User: An isoleucine on one strand of my target, an archaeal SH3 domain-containing protein, lies beneath both helices of a 67-residue minibinder.

Target: MALVVSSYETQYPDPITMNVGDELKIVKSRDDEWPGWVFCESQSGKRGWVPENIIKTDGIGAVAQQSYEAREVTVMEGEIVRIEKVESGWAWVTNMTDATGWVPLKNLKIVE

Starting binder: SNLSEEELEELEAEFEEASKVYQARIKMLHRMIEEVEDEEELEELKRELIEVATEYMDLGIYVHSQR

Folding the sequences together gives this model.
């Protein structure tokens, strides 16, 4: 559980998604801002940040080892979210409209 | 949803008022947790905070499901 301490709005209207076995192209392998994430392109041409630990890489190619979406979710100050998992400064949460997606940890205060 | 437009408006107004109460309660519990030194009291406050936050979240999901 976490309290939303500052509002966050989604930044990506058409985020990259993938299923197990999907082939991806690595566009950027690392960024100082987001260690542990790689910027990928799907076969449909969608782009987004993907956790390194859910892909198997070989050069600039990659294969998804898990289902994943880069979808973000909107949350407003004072709301509660349930944290399902955390990756390198972001939390995958369920919000108060039962929607799921990424929110930066800096917008949250963990309740434990 | 089985609710009329008027019933939904009433439900949302009730949720807005309940939200103020929940948010004030949660802020107070957070402040108390930061100040308490007794380990048993701290654990009780943490348990209460989780319960209140869960109730608030469940209420929000329910109200949304009626829309």
């Amino acid at each position: 559980m976490a309290l939303v301490v500052s509002s966050y709005e989604t930044q990506y209207p058409d985020p990259i998604t993938m299923n197990v076995g999907d082939e991806l192209k690595i566009v950027k392998s690392r960024d100082d801002e987001w260690p542990g994430w790689v910027f990928c392109e799907s076969q449909s041409g969608k782009r987004g940040w993907v956790p390194e630990n859910i892909i198997k890489t070989d050069g600039i190619g990659a294969v998804a080892q898990q289902s994943y979406e880069a979808r973000e979710v909107t949350v407003m100050e004072g709301e509660i979210v349930r944290i399902e998992k955390v990756e390198s400064g972001w939390a995958w949460v369920t919000n108060m409209t039962d929607a799921t997606g990424w929110v930066p940890l800096k917008n949250l205060k963990i309740v434990e | 949803s089985n609710l009329s437009e008027e019933e939904l408006e009433e439900l949302e107004a009730e949720f807005e008022e309940a939200s103020k109460v929940y948010q004030a309660r949660i802020k107070m519990l957070h402040r108390m947790i930061e100040e308490v030194e007794d380990e048993e009291e701290l654990e009780e406050l943490k348990r209460e905070l989780i319960e209140v936050a869960t109730e608030y979240m469940d209420l929000g999901i329910y109200v949304h499901s009626q829309r």

How do they meet?

Advisor: That is target I80, covered by binder I26 from helix 1 and A53, Y56 and M57 from helix 2. All structures and binding effects here are computed, with no experimental test. Each mutant is compared with its parent, the best design so far.

User: If Q23E/K46R goes into the binder, is the complex more or less stable?

Advisor: Less stable, in the prediction. On helix 1, E23 still touches target G78 but loses glutamine's hydrogen bond to its backbone, plausibly because glutamate lacks a donor. R46 only grazes target E112, and binder H30 leaves target L3.

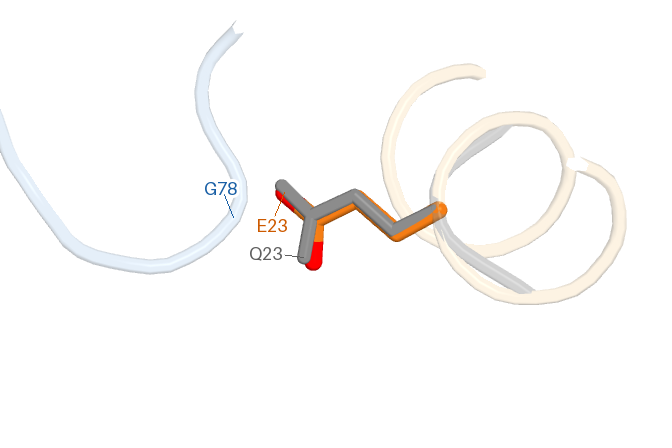
Q23E beside target G78, with the old side chain gray, the new one orange and target residues blue. Only one of the repeated predictions is pictured each time, with dashes for its possible hydrogen bonds; only those that persist from model to model count as bonds in the text.

User: K46D/M57T would impair recognition. True?

Advisor: True, predicted recognition suffers. D46 gains a salt bridge to target K109, and T57 hydrogen-bonds to the target's I80 backbone. But methionine spans target M1, I80, V81, R82 and T94, whereas the shorter threonine reaches only I80. The binder also shifts, pulling its I26 off target L3 and I80.

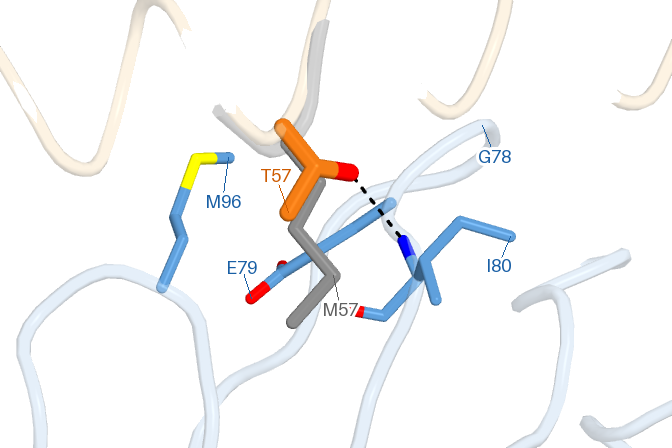
M57T near target I80 and M96, with the parent overlaid on the new pose.

User: Does E34Y/A53M/Y56A tighten or loosen the modelled complex?

Advisor: It loosens it greatly, leaving no reliable placement. In the parent, E34 pairs with target K109, A53 sits against target I80, and Y56 covers target I80 and M96. Crowding at 53, the missing ring or the lost charge could each contribute.

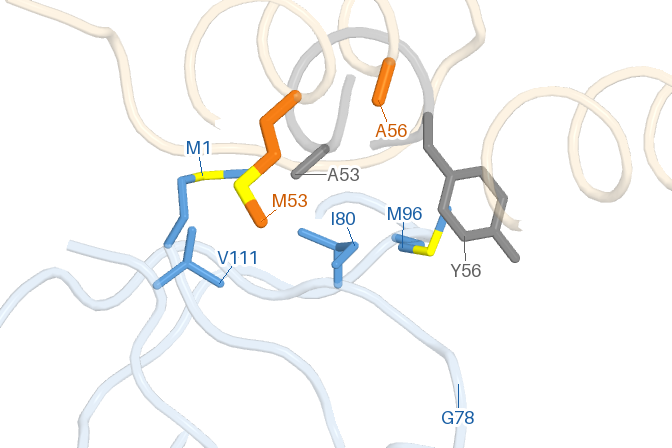
A53M/Y56A overlaid on the parent's pose, near target I80 and M96.

User: True or false: Q23R/Y56F/M57K would outperform the parent.

Advisor: False, it is predicted to do far worse, and its position is uncertain. Lysine would bring positive charge into methionine's largely nonpolar patch beside target R82. That is a plausible cause, though the other changes cannot be excluded.

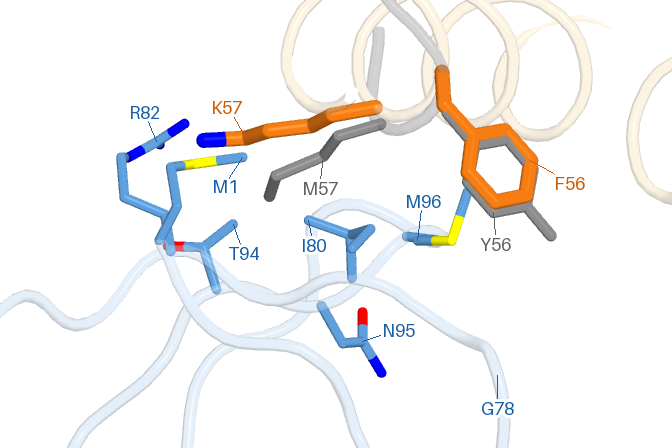
Y56F/M57K overlaid on the parent's pose, near target I80, R82 and M96.

User: Is K27F/H30V/I50V a stronger binder?

Advisor: Yes, it is predicted to be stronger, and it becomes the parent. K27 has no lasting contact, whereas F27 lays its ring against target L3 and G78. V30 keeps histidine's contact with target K109 but not L3, and V50 still meets target E112. Binder E34 loses its salt bridge. The new nonpolar packing may help, but no change is isolated.

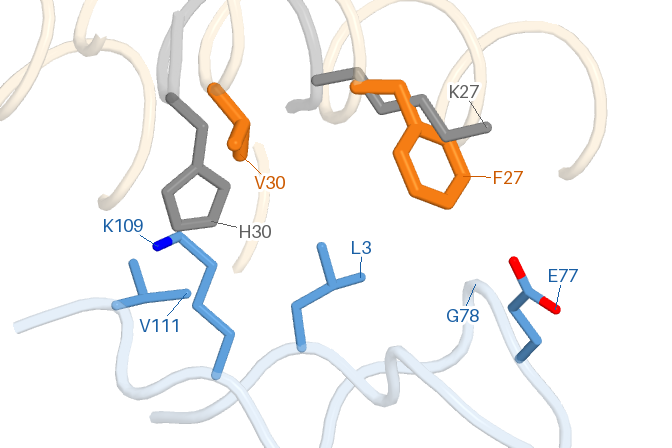
K27F/H30V near target L3, G78 and K109.

User: With F15I/F27K/E34D, is the complex more or less stable?

Advisor: Less stable, as modelled. Restoring lysine gives up the ring's contacts with target L3 and G78, and I15 loses a faint touch on target M96. D34, like E34, only brushes target K109. The cost may be shared among these helix 1 changes.

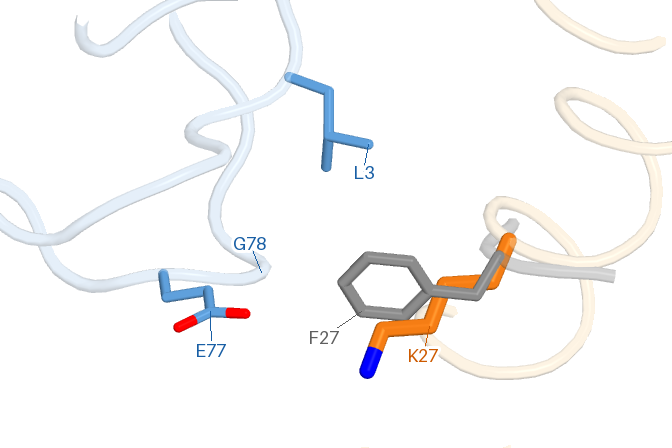
F27K near target L3, E77 and G78.

User: M57V/G60M/H64T would impair recognition. True?

Advisor: True, severely so in the prediction, with no dependable arrangement. Along helix 2, the parent's M57 spreads over the target's I80 patch, G60 skims target M96, and H64 rests on target T97. Valine probably reaches too little of that patch, while methionine at 60 may crowd the target loop.

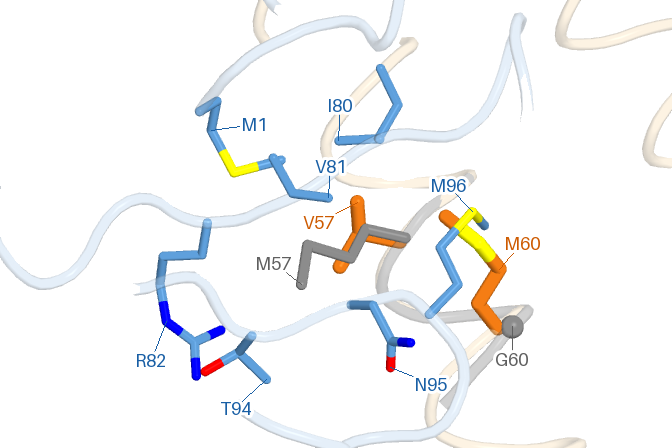
M57V/G60M overlaid on the parent's pose, near target I80, R82 and M96.

User: In the model, does F27V/G60F tighten or loosen the complex?

Advisor: It loosens it sharply, and the new contacts cannot be assigned. Valine has less reach toward target L3 than phenylalanine, and a ring replacing G60 may collide with target M96.

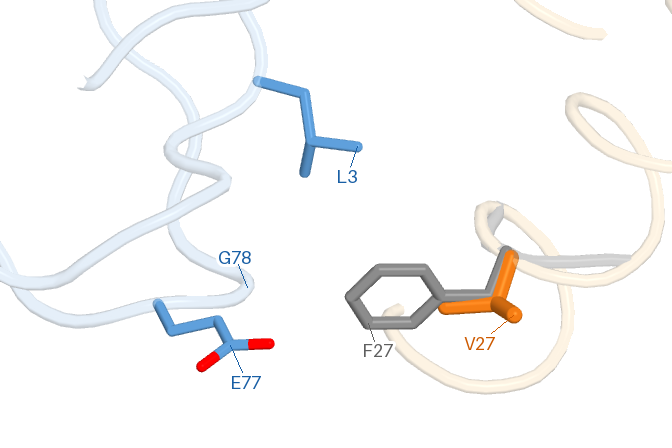
F27V overlaid on the parent's pose, near target L3 and G78.

User: True or false: V52A/M57Y would bind better than the parent.

Advisor: True, by prediction, and both changes carry forward. Y57 keeps methionine's contacts with target M1, I80, V81 and R82, adds target M96, and hydrogen-bonds to the target's T94 backbone. Binder I61 loses its backbone hydrogen bond to target M96. Neither residue at 52 engages the target, so tyrosine, a broad ring with a polar tip, is the likelier contributor.

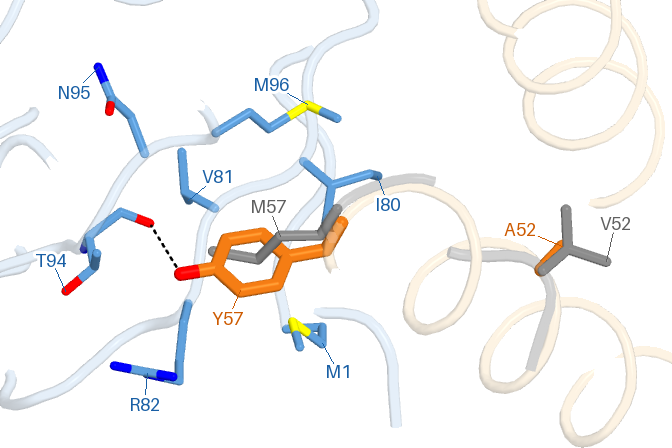
V52A/M57Y with target I80, R82, T94 and M96.

User: Is I26V/A53S a stronger binder?

Advisor: No, it is predicted to be much weaker, with no trustworthy pose. Both parent residues touch target I80, and I26 also meets target L3. Shortening one and making the other polar probably undermines this hydrophobic center.

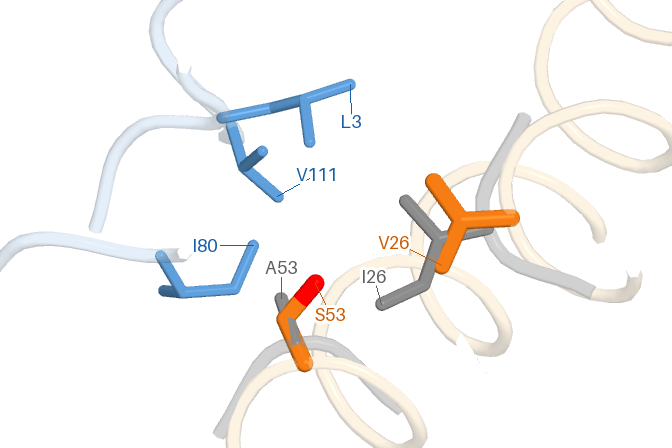
I26V/A53S overlaid on the parent's pose, near target L3, I80 and V111.

User: Would F15Y/I26Q make the complex more or less stable?

Advisor: Far less stable in the model, which cannot place the binder reliably. F15 only grazes target M96, so suspicion falls mainly on glutamine, which would put a polar amide against target L3 and I80.

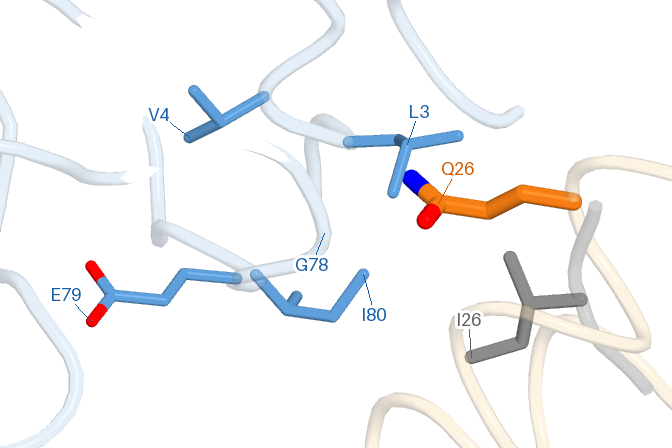
I26Q overlaid on the parent's pose, near target L3 and I80.

User: A53W/Y57I/R67T would impair recognition. True?

Advisor: True, predicted recognition falls steeply, leaving the geometry unclear. Tryptophan is probably too large for alanine's space against target I80, and isoleucine lacks tyrosine's reach and hydroxyl. The binder's terminal R67 has only a glancing contact with target T97 to lose.

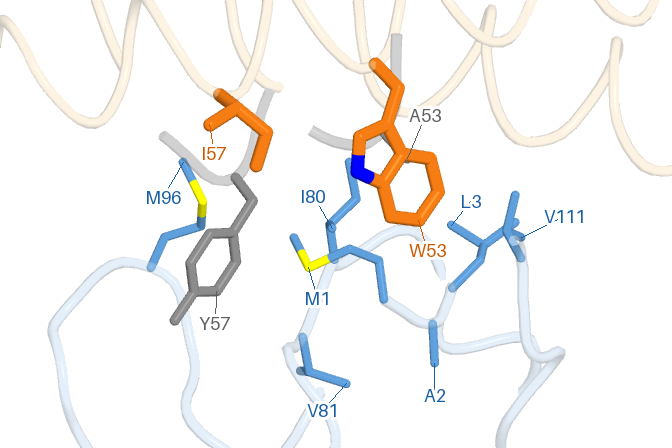
A53W/Y57I near target M1, L3, I80 and M96.

User: Does A13E/L29I tighten or loosen the complex?

Advisor: Neither; the modelled complex is about as stable, and the parent stays. These helix 1 positions make no persistent target contact before or after.

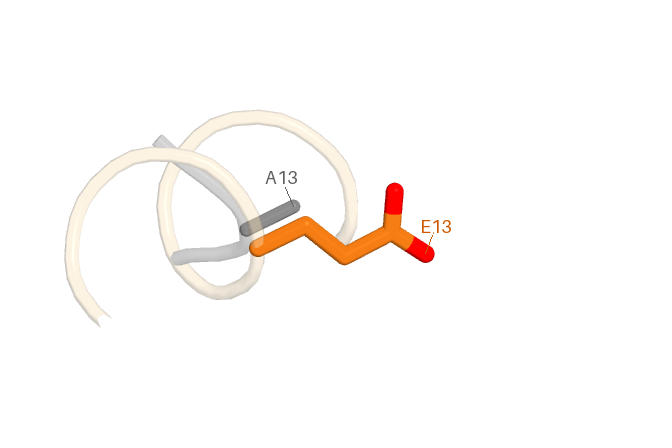
A13E, with no target residue close enough to draw.

User: True or false: F27K/A52I would outperform the parent.

Advisor: False, the prediction is roughly a tie, so the parent is kept. Lysine again loses the contacts with target L3 and G78, while position 52 stays out of the interface. F27 thus looks dispensable here. The contacts do not explain why its loss costs so little.

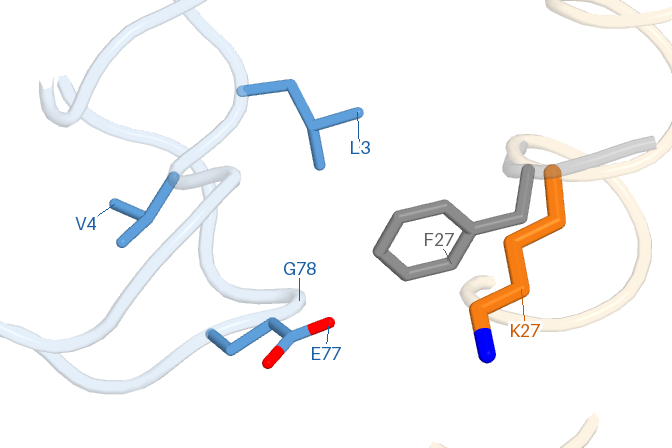
F27K beside target L3, V4, E77 and G78.

User: Is Q23L/F27K/I61K a stronger binder?

Advisor: No, weaker by prediction. L23 still touches target G78, while K27 gives up the ring's contacts. K61 stays against target M96 and D98, gaining a salt bridge to D98, but sits near the positive target R82. Although binder Y57 adds target N95, binder I26 leaves target L3, and both I26 and A53 leave target I80. Repulsion and lost central packing may outweigh the new bridge.

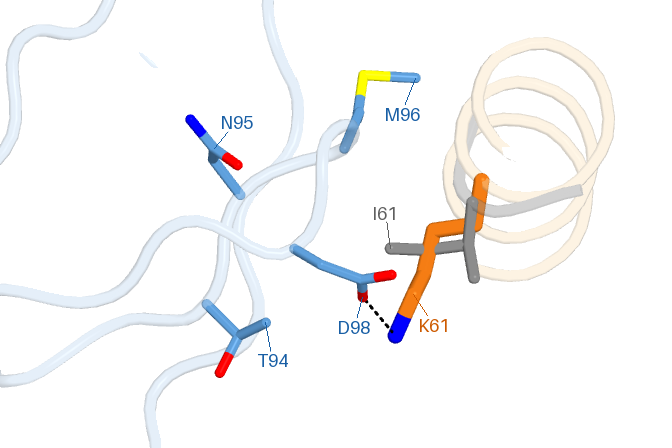
I61K near target M96 and D98.

User: With Q23L/G60P, is the complex more or less stable?

Advisor: Much less stable, as computed, with no convincing placement. The parent's Q23 touches target G78, and its G60 lies close to target M96. Proline is the likelier problem, since it lacks a backbone amide hydrogen and could distort helix 2.

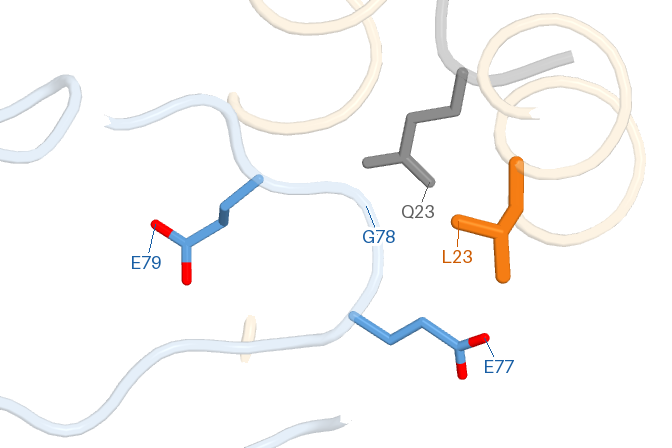
Q23L near target E77, G78 and E79.

User: F27K/V50I/G60P would impair recognition. True?

Advisor: True, the predicted loss is large, and the new contacts are unresolved. The parent's V50 meets target V111 and E112, but isoleucine occupies that position in the starting design, and F27K can be tolerated. That again points to proline, without isolating it.

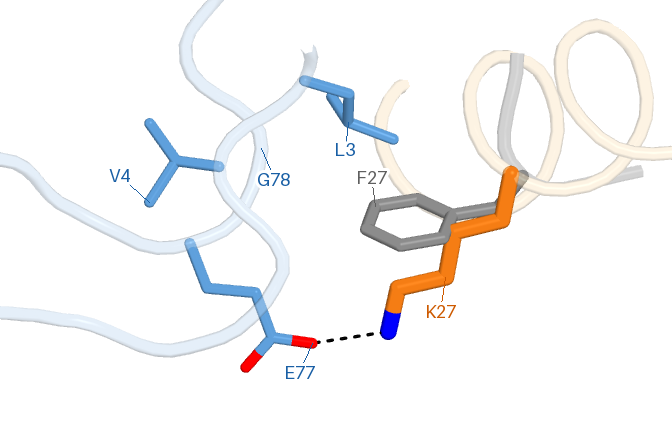
F27K with target L3, E77 and G78.

User: Does F27R/Y57F tighten or loosen the modelled complex?

Advisor: Neither appreciably, so the parent stays. R27 loses the contacts with target L3 and G78. F57 lacks tyrosine's hydrogen bond and its contact with target M96, yet covers target M1, I80, V81, R82, T94 and N95, while binder F15 settles against M96. The ring at 57 may therefore matter more than its hydroxyl.

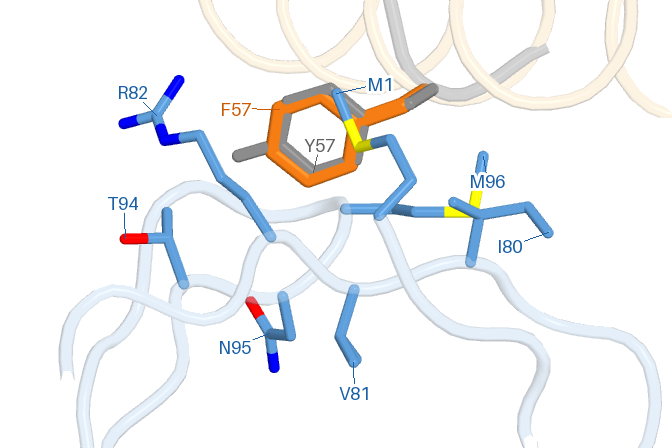
Y57F among target I80, R82, T94 and N95.

User: Which design comes out best overall?

Advisor: The one carrying K27F/H30V/I50V/V52A/M57Y. It is predicted to bind far better than the start, with a confidently modelled interface.

Final binder: SNLSEEELEELEAEFEEASKVYQARIFMLVRMIEEVEDEEELEELKRELVEAATEYYDLGIYVHSQR

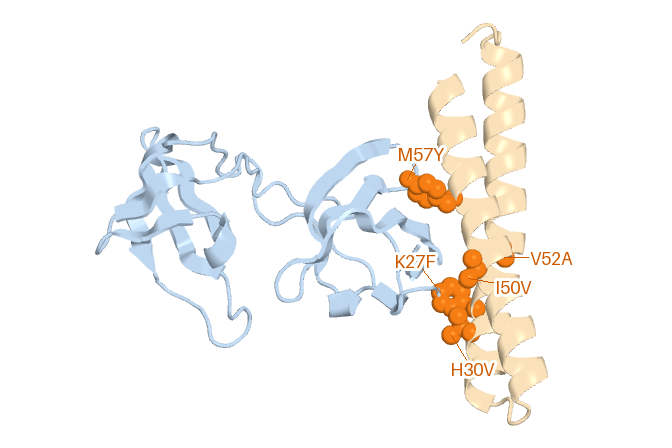
The final complex, with the target pale blue, the binder pale orange and side chains that differ from the start as orange spheres.

User: What does this target want from a binder?

Advisor: The predictions favor a close nonpolar cover over target I80 and L3: binder I26, a small A53, and aromatic rings at 56 and 57. Tyrosine at 57 also bonds to the target's T94 backbone, though phenylalanine appears workable.

Around that center, binder Q23 meets target G78, V30 meets target K109, and L49 and V50 cover target V111. Binder I61 and H64 hold the target loop from M96 to D98. F27 adds packing but seems replaceable, and positions 13, 29 and 52 appear tolerant.

Because the changes come in groups, the cautions are inferences. The predictions favor keeping glycine at binder position 60 over bulky residues or proline, and avoiding smaller or polar residues at 26, bulk or polarity at 53, short branched or charged residues at 57, and positive charge near target R82.